User: I have an 84-residue minibinder designed against a STAS domain-containing protein from Acidiphilium. How does it sit?

Target: MSTTTDTTEQLMLDPILDLKAASPLAQALLARRGGDLRIDAGAVERLGGQCLQVLLSARATWEADGHAFRIGPMSDQMVASLDLFGVGPAAFQFQEDISA

Starting design: MSEKEIRREFLRLMEKMQKEALKGNYEKFEYYYEKAEEVMKKAKGLDRKVRRAFFYSMVLIAALAGPEFFDEDLVDAAIEELRQ

Predicted complex (target, then binder):
């Protein structure tokens, strides 16, 4: 676990987050538990429902811990997948500044 | 496909996924899971809450397939999300 960038951990998501990727993703997230976390989903080409479940569960876990859990940037495919499953990108973004 | 046809096909696939998950047949479970995701793509025009319900149903059934597809350390968080 690293805190060298003002206590914010980072994790870059693999391009293919299919059913088999769910357990490795969960383990990677849990390894970074204990502080604020930023997820880079800019390279994501496919997001399956199970990996989305892992991300939503991790968000809830981080929020219960009192820490930030944010996903950004997001690829177009990432955004489309969130919408398809009825979740939408706002679920992982906590920015109130959308005037631009 | 009509909304009724989409719902029927999704439920059929969920039943098949459940049966294969209970048998521990991960290859057939994965096959039906991927088919269910294809049906989800046809559901783009359905109400958001219906699409979300389909998504959560897939999550619940994947938990039956065991730890290869469901991380036990996140179980409490996943259950809480499903209660919303």
């Amino acid at each position: 676990m690293s805190t060298t960038t003002d206590t914010t951990e980072q994790l870059m998501l693999d391009p293919i987050l299919d059913l088999k990727a769910a357990s490795p993703l969960a383990q990677a997230l849990l390894a970074r538990r204990g502080g604020d976390l930023r997820i880079d989903a800019g390279a994501v080409e496919r997001l399956g429902g199970q990996c989305l479940q892992v991300l939503l569960s991790a968000r809830a876990t981080w929020e219960a811990d009192g820490h930030a859990f944010r996903i950004g940037p997001m690829s177009d495919q990432m955004v489309a997948s969130l919408d398809l499953f009825g979740v939408g990108p706002a679920a992982f973004q906590f920015q109130e500044d959308i005037s631009a | 496909m009509s909304e009724k046809e989409i719902r029927r096909e999704f439920l059929r696939l969920m039943e098949k996924m459940q049966k294969e998950a209970l048998k521990g047949n991960y290859e057939k479970f994965e096959y039906y899971y991927e088919k269910a995701e294809e049906v989800m793509k046809k559901a783009k025009g359905l109400d958001r809450k219906v699409r979300r319900a389909f998504f959560y149903s897939m999550v619940l059934i994947a938990a039956l397939a065991g730890p290869e597809f469901f991380d036990e350390d996140l179980v409490d968080a996943a259950i809480e999300e499903l209660r919303q």

Advisor: Binder helix 2 lies against the target's Leu19 and Gly48 to Gln50. Helix 3 reaches the target's Leu52, Leu56 and Asp83 to Gly86, while the following loop and helix 4 meet its Ala26, Ser57 and Ala60. All structures and outcomes here are computed, not measured, and real binding may differ.

User: Binder Glu30 touches the target's Leu19 and forms a salt bridge with Lys20, while binder Leu74 rests on Ala26, Val54 and Ser57. Does Glu30 to Pro with Leu74 to Arg gain or lose affinity?

Advisor: It is predicted to lose a great deal, and no reliable pose emerges. Proline could disrupt helix 2, and arginine brings charge to a largely nonpolar patch. Either may be responsible.

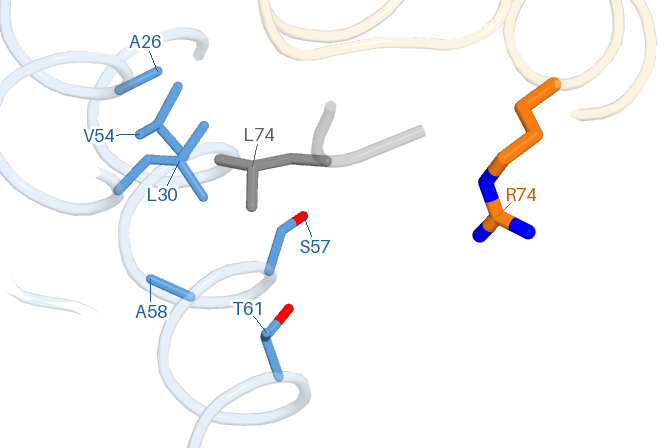
Leu74 to Arg, overlaid on the earlier pose near Ala26, Val54 and Ser57, with the old side chain gray, the new one orange and target residues blue. Only one of the repeated predictions is pictured each time, with dashes for its possible hydrogen bonds; the description keeps to bonds found in a majority of the models.

User: Binder Ala62 grazes the target's Gln50, and binder Phe70 grazes Gln50 and Gln53. Is Ala62 to Leu with Phe70 to Leu better, worse or the same?

Advisor: Worse, by prediction. The placement becomes uncertain, and such light contacts don't explain the loss or single out either substitution.

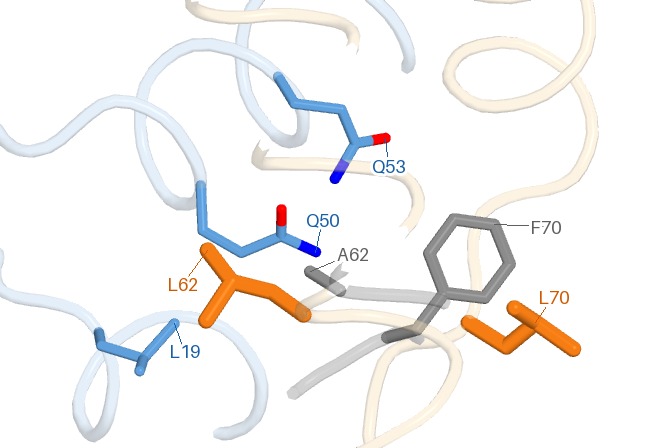
Ala62 to Leu and Phe70 to Leu, overlaid on the earlier pose near target Leu19, Gln50 and Gln53.

User: Binder Phe55 nestles against the target's Gly49, Leu52, Gln53, Leu56 and Phe85. Gain, loss or no change from Phe55 to Val?

Advisor: A predicted loss, with no dependable pose. Valine is still hydrophobic but probably too short to fill the space the ring occupies.

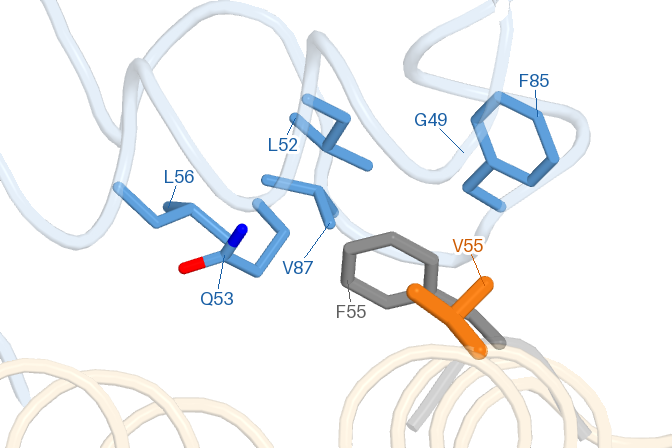
Phe55 to Val, with target Leu52, Leu56 and Phe85.

User: Binder Arg48 hydrogen-bonds to the backbone of target Gly86, and binder Arg52 brushes Phe85 and Gly86. Is Arg48 to Ser with Arg52 to Trp worth it?

Advisor: Probably not; binding is predicted to fall sharply, and the pose is unclear. Removing both long, positive side chains may leave this target loop without suitable partners, though their effects can't be separated.

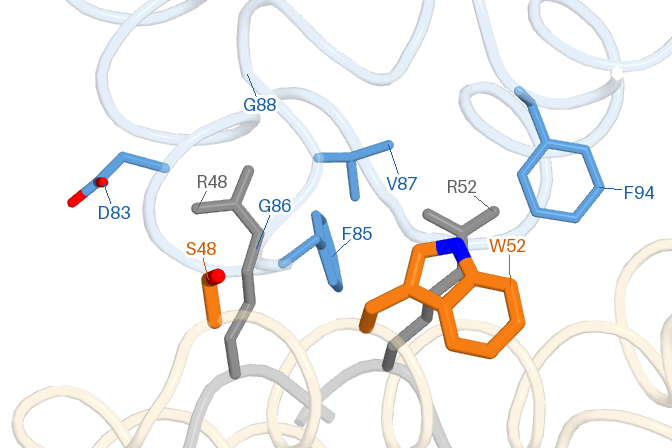
Arg48 to Ser and Arg52 to Trp, with target Asp83, Phe85 and Gly86.

User: Binder Tyr33 touches the target's Leu19 and hydrogen-bonds to the Gln50 backbone, while binder Lys41 just reaches Leu84. With Tyr33 to Trp and Lys41 to Arg, should we expect improvement?

Advisor: Yes, improvement is expected, and this becomes the running best. The pose shifts: Trp33 lies on target Gly49 and Gln50, while Arg41 still only skims Leu84. Binder Phe55 picks up Val87 and Leu74 picks up Leu56, though some contacts go, including binder Glu34's salt bridge with Arg46. A broad ring may suit the exposed backbone at glycine, but neither substitution can take the credit alone.

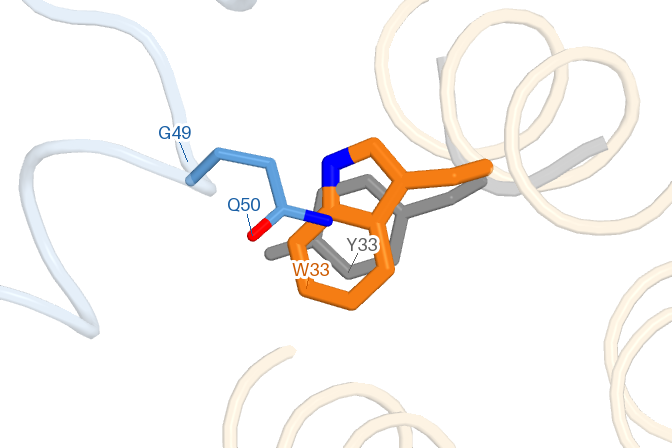
Tyr33 to Trp by target Gly49 and Gln50, with the old binder overlaid on the new pose.

User: Binder Arg48 now simply rests on target Gly86. Does Arg48 to Glu gain or lose affinity against the running best?

Advisor: It loses affinity in the prediction. Glu48 still touches Gly86, so charge is a plausible cause: the target's Asp83 is nearby and would repel a carboxylate.

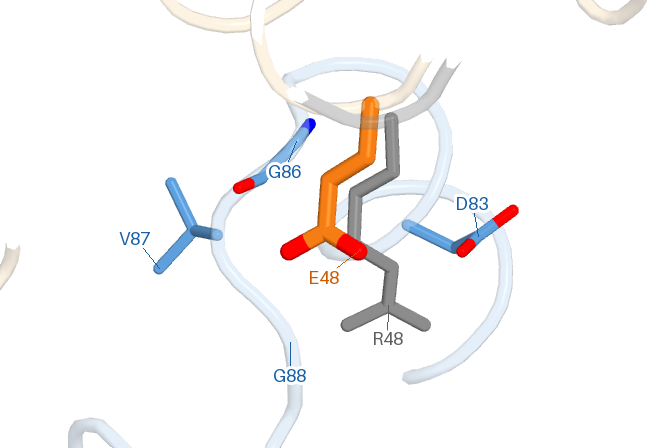
Arg48 to Glu, with target Asp83 and Gly86.

User: Binder Asp73 makes only glancing contact with target Ala60. Is Asp73 to Arg better, worse or the same?

Advisor: Much better, by prediction, so it joins the running best. Arg73 reaches target Ala64, and the neighboring binder loop gains hydrogen bonds, Glu68 to Ser23 and Asp71 to Thr61. The longer side chain may help seat this whole end of the binder.

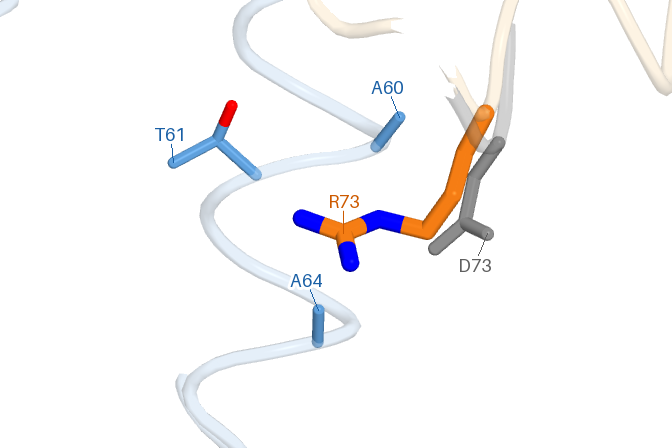
Asp73 to Arg, with target Ala60, Thr61 and Ala64.

User: Binder Arg52 now lies on target Gly86 and hydrogen-bonds to its backbone. Gain, loss or no change from Arg52 to Leu?

Advisor: A large predicted loss. Leu52 keeps touching Gly86, but its side chain cannot hydrogen-bond. Binder Arg48 takes up a bond to that backbone and gives up the salt bridge it has with Asp83 in the running best. The target loop seems to need a polar donor at position 52.

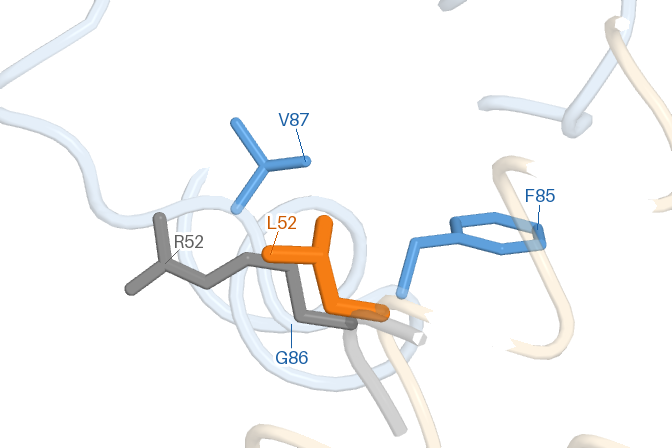
Arg52 to Leu, with target Phe85, Gly86 and Val87.

User: In the binder's loop, Phe69 now sits among the target's Ala26, Leu30, Val54, Ser57 and Ala58. Is Phe69 to Trp worth it?

Advisor: Probably not; a steep fall in binding is predicted. Trp69 lies against target Ala22, Gln50, Gln53 and Val54 instead, and binder Arg73 loses Ala64. The larger ring apparently doesn't fit the pocket that holds phenylalanine.

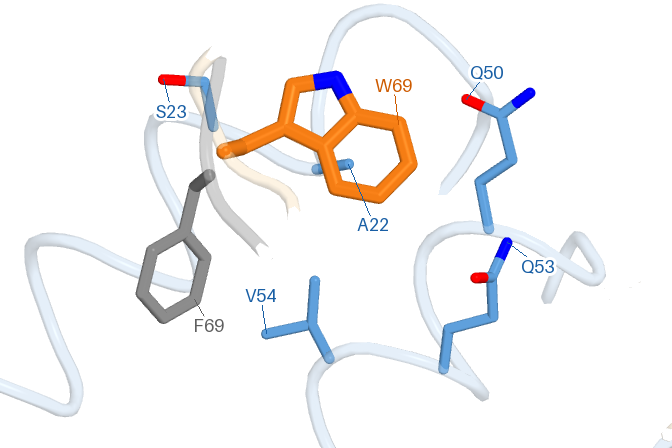
Phe69 to Trp near target Ala22, Gln50, Gln53 and Val54, with the old binder overlaid on the new pose.

User: Binder Phe29 is now only just in reach of target Gln50. Should we expect Phe29 to Asn to improve things?

Advisor: No, expect a decline. Asn29 has no lasting target contact, and binder Glu68 loses its bond to Ser23. The ring might support the binder's own structure, but its direct contact explains little.

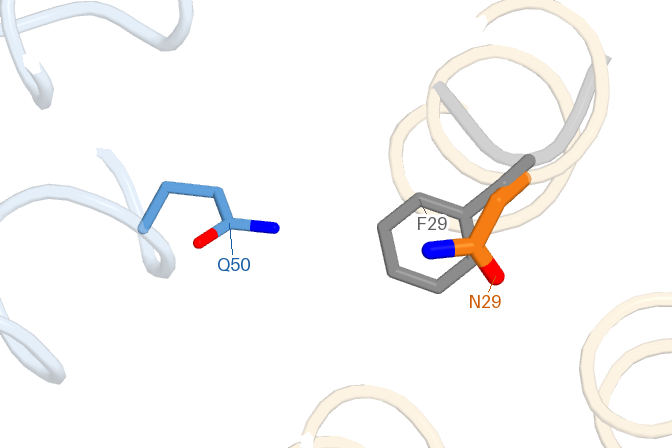
Phe29 to Asn, with target Gln50.

User: Binder Glu68 hydrogen-bonds to target Ser23. Does Glu68 to Pro gain or lose affinity?

Advisor: Neither, as far as the prediction shows, so the running best stands. Pro68 makes no stable contact, and binder Phe69 loses Ala26 and Leu30. New contacts, including a hydrogen bond from binder Arg73 to Gln27, may compensate. The Ser23 bond looks dispensable.

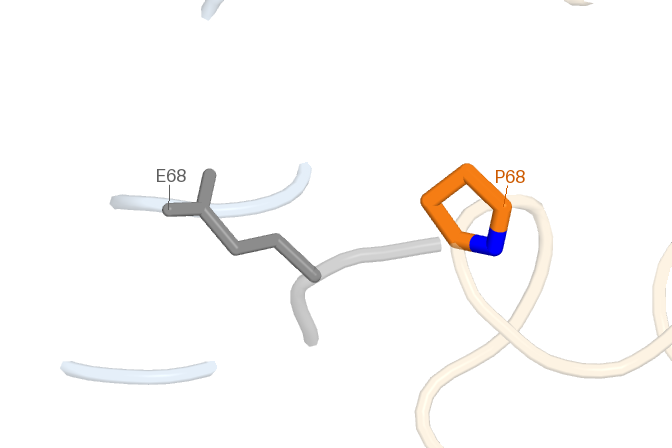
Glu68 to Pro, with the old binder overlaid on the new pose and no target residue close enough to draw.

User: Back to binder Phe69, in its pocket by target Leu30 and Val54. Is Phe69 to Glu better, worse or the same?

Advisor: It is predicted to be worse. Glu69 finds no settled contact, and binder Asp71 loses its backbone bond to Ser57. Burying a charge in that nonpolar pocket would be costly. Together with tryptophan, this suggests both size and chemistry matter.

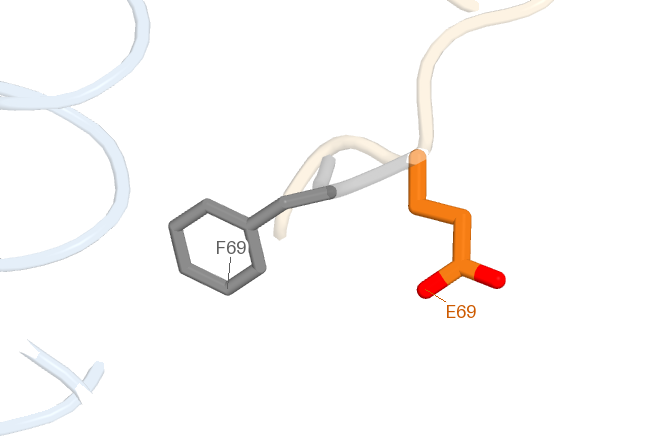
Phe69 to Glu, with the old binder overlaid on the new pose and no target residue near enough to show.

User: Binder Glu30 touches target Leu19, and binder Arg48 pairs with Asp83 while resting on Gly86. Gain, loss or no change from Glu30 to Phe with Arg48 to Glu?

Advisor: A large predicted loss, without a trustworthy pose. The charge reversal is unfavorable alone in an earlier design, and here it also removes a salt bridge. Phe30's share is unknown.

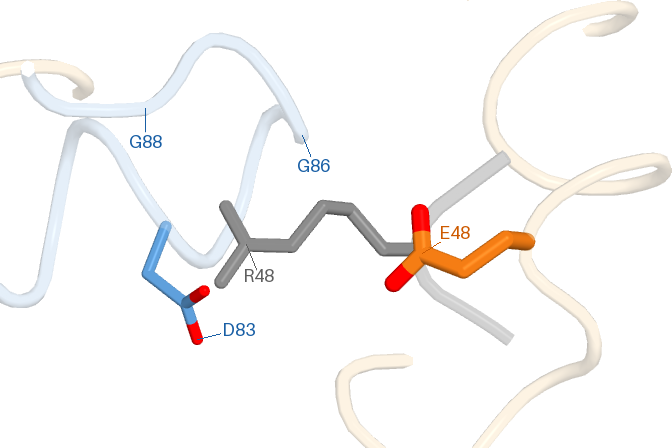
Arg48 to Glu, overlaid on the earlier pose near target Asp83, Gly86 and Gly88.

User: Binder Asp71 lies on target Ser57 and Ala60, hydrogen-bonding to Ser57 and Thr61. Is Asp71 to Gly worth it, along with Arg48 to Tyr at the Asp83 and Gly86 contact?

Advisor: Probably not; binding is predicted to drop greatly. Tyr48 hydrogen-bonds to the backbone of target Gly86 and Gly88 but offers no salt bridge. Gly71 loses aspartate's contacts and may loosen the loop, where binder Phe69 slips off Ser57 and Ala58. Both could contribute.

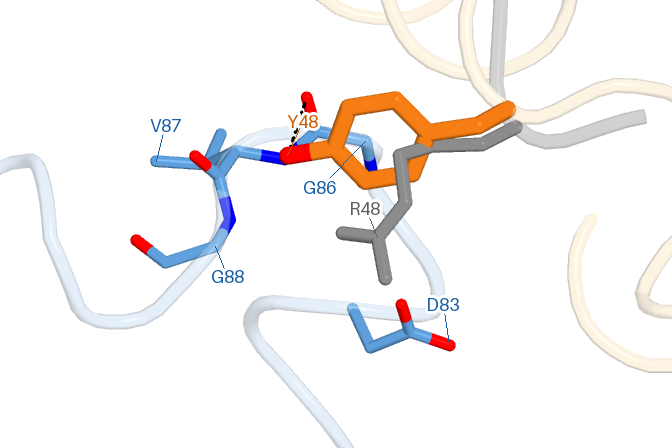
Arg48 to Tyr, with target Asp83, Gly86 and Gly88.

User: Take binder Phe29, grazing target Gln50, and Arg48, paired with Asp83. Should we expect improvement from Phe29 to Glu with Arg48 to Asn?

Advisor: No, a decline is expected. Glu29 makes no persistent contact, and Asn48 keeps Gly86 but not the salt bridge. This fits the earlier losses at both positions without showing which matters more.

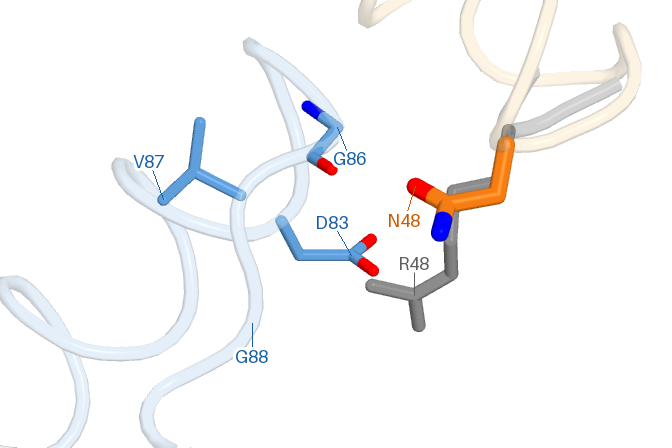
Arg48 to Asn, with target Asp83 and Gly86.

User: Binder Ala77, in helix 4, currently has no consistent target contact. Does Ala77 to Glu gain or lose affinity?

Advisor: It gains predicted affinity and is carried into the running best. Glu77 forms a salt bridge with target Arg59, probably because it supplies the reach and opposite charge that alanine lacks.

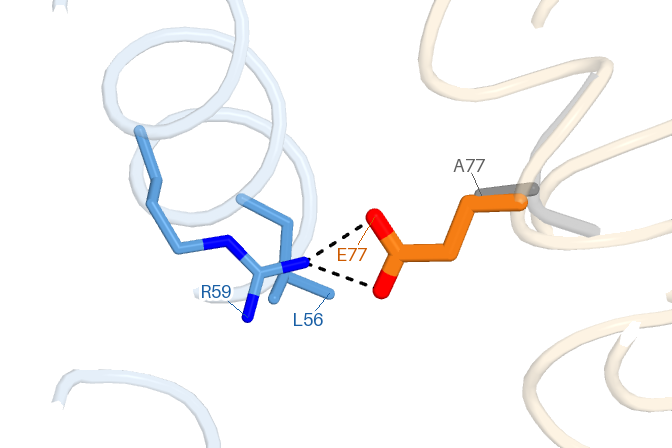
Ala77 to Glu, with target Leu56 and Arg59.

User: Binder Ala62, in helix 3, now makes no regular target contact. Is Ala62 to Leu alone better, worse or the same?

Advisor: Better, by prediction, and it is kept. Leu62 packs against target Gln50 and Gln53, plausibly filling a gap. Binder Phe69 gains a backbone bond to Gln53, and binder Arg41 no longer sits close to the like-charged Arg46. The earlier loss with Leu62 could reflect the accompanying Phe70 to Leu or the different starting pose.

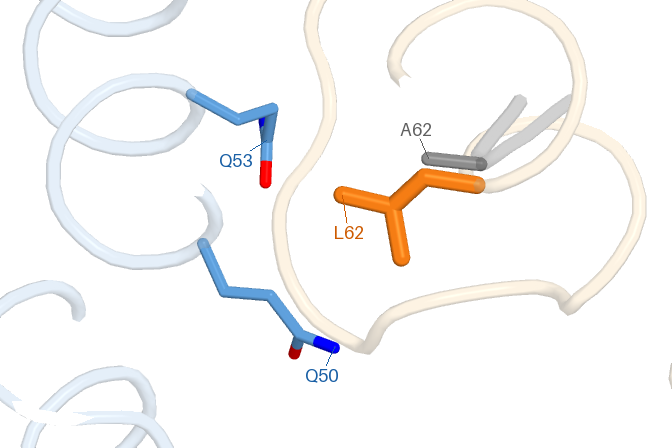
Ala62 to Leu, with target Gln50 and Gln53.

User: Which design is best overall?

Advisor: That last one, carrying Tyr33 to Trp, Lys41 to Arg, Ala62 to Leu, Asp73 to Arg and Ala77 to Glu. It is predicted to bind far better than the start, with a confidently modelled interface.

Final design: MSEKEIRREFLRLMEKMQKEALKGNYEKFEYYWEKAEEVMRKAKGLDRKVRRAFFYSMVLILALAGPEFFDERLVDEAIEELRQ

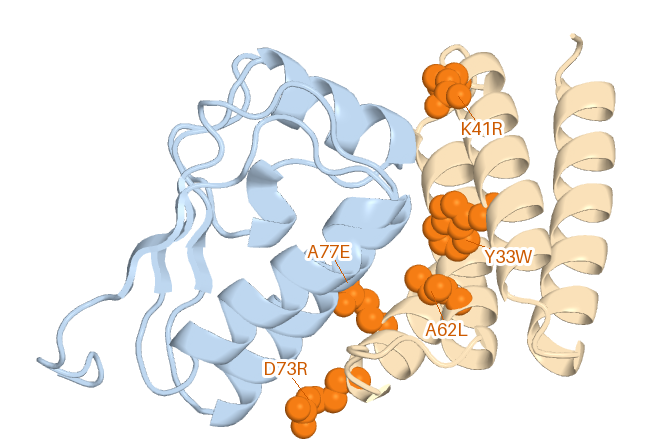
The final complex, with the target pale blue, the binder pale orange and side chains that differ from the start as orange spheres.

User: What does this target want from a binder?

Advisor: The predictions favor phenylalanine at binder position 55, against target Leu52, Leu56 and Phe85, and at 69, in the pocket by Leu30 and Val54. They favor leucine at 62 against the target's glutamines, and Trp33 over Gly49, though that is seen only together with Arg41.

Around those, they favor binder arginines at 48 and 52 facing the target's Asp83 to Gly86, arginine at 73 reaching Ala64, and glutamate at 77 opposite Arg59. Binder Glu37, Arg51 and Asp71 supply hydrogen bonds in the final model, but none is varied alone. Position 68 appears more tolerant.

They argue against shrinking binder Phe55, enlarging or charging Phe69, making Phe29 polar, putting an acid at 48, or replacing Arg52 with a hydrophobic side chain.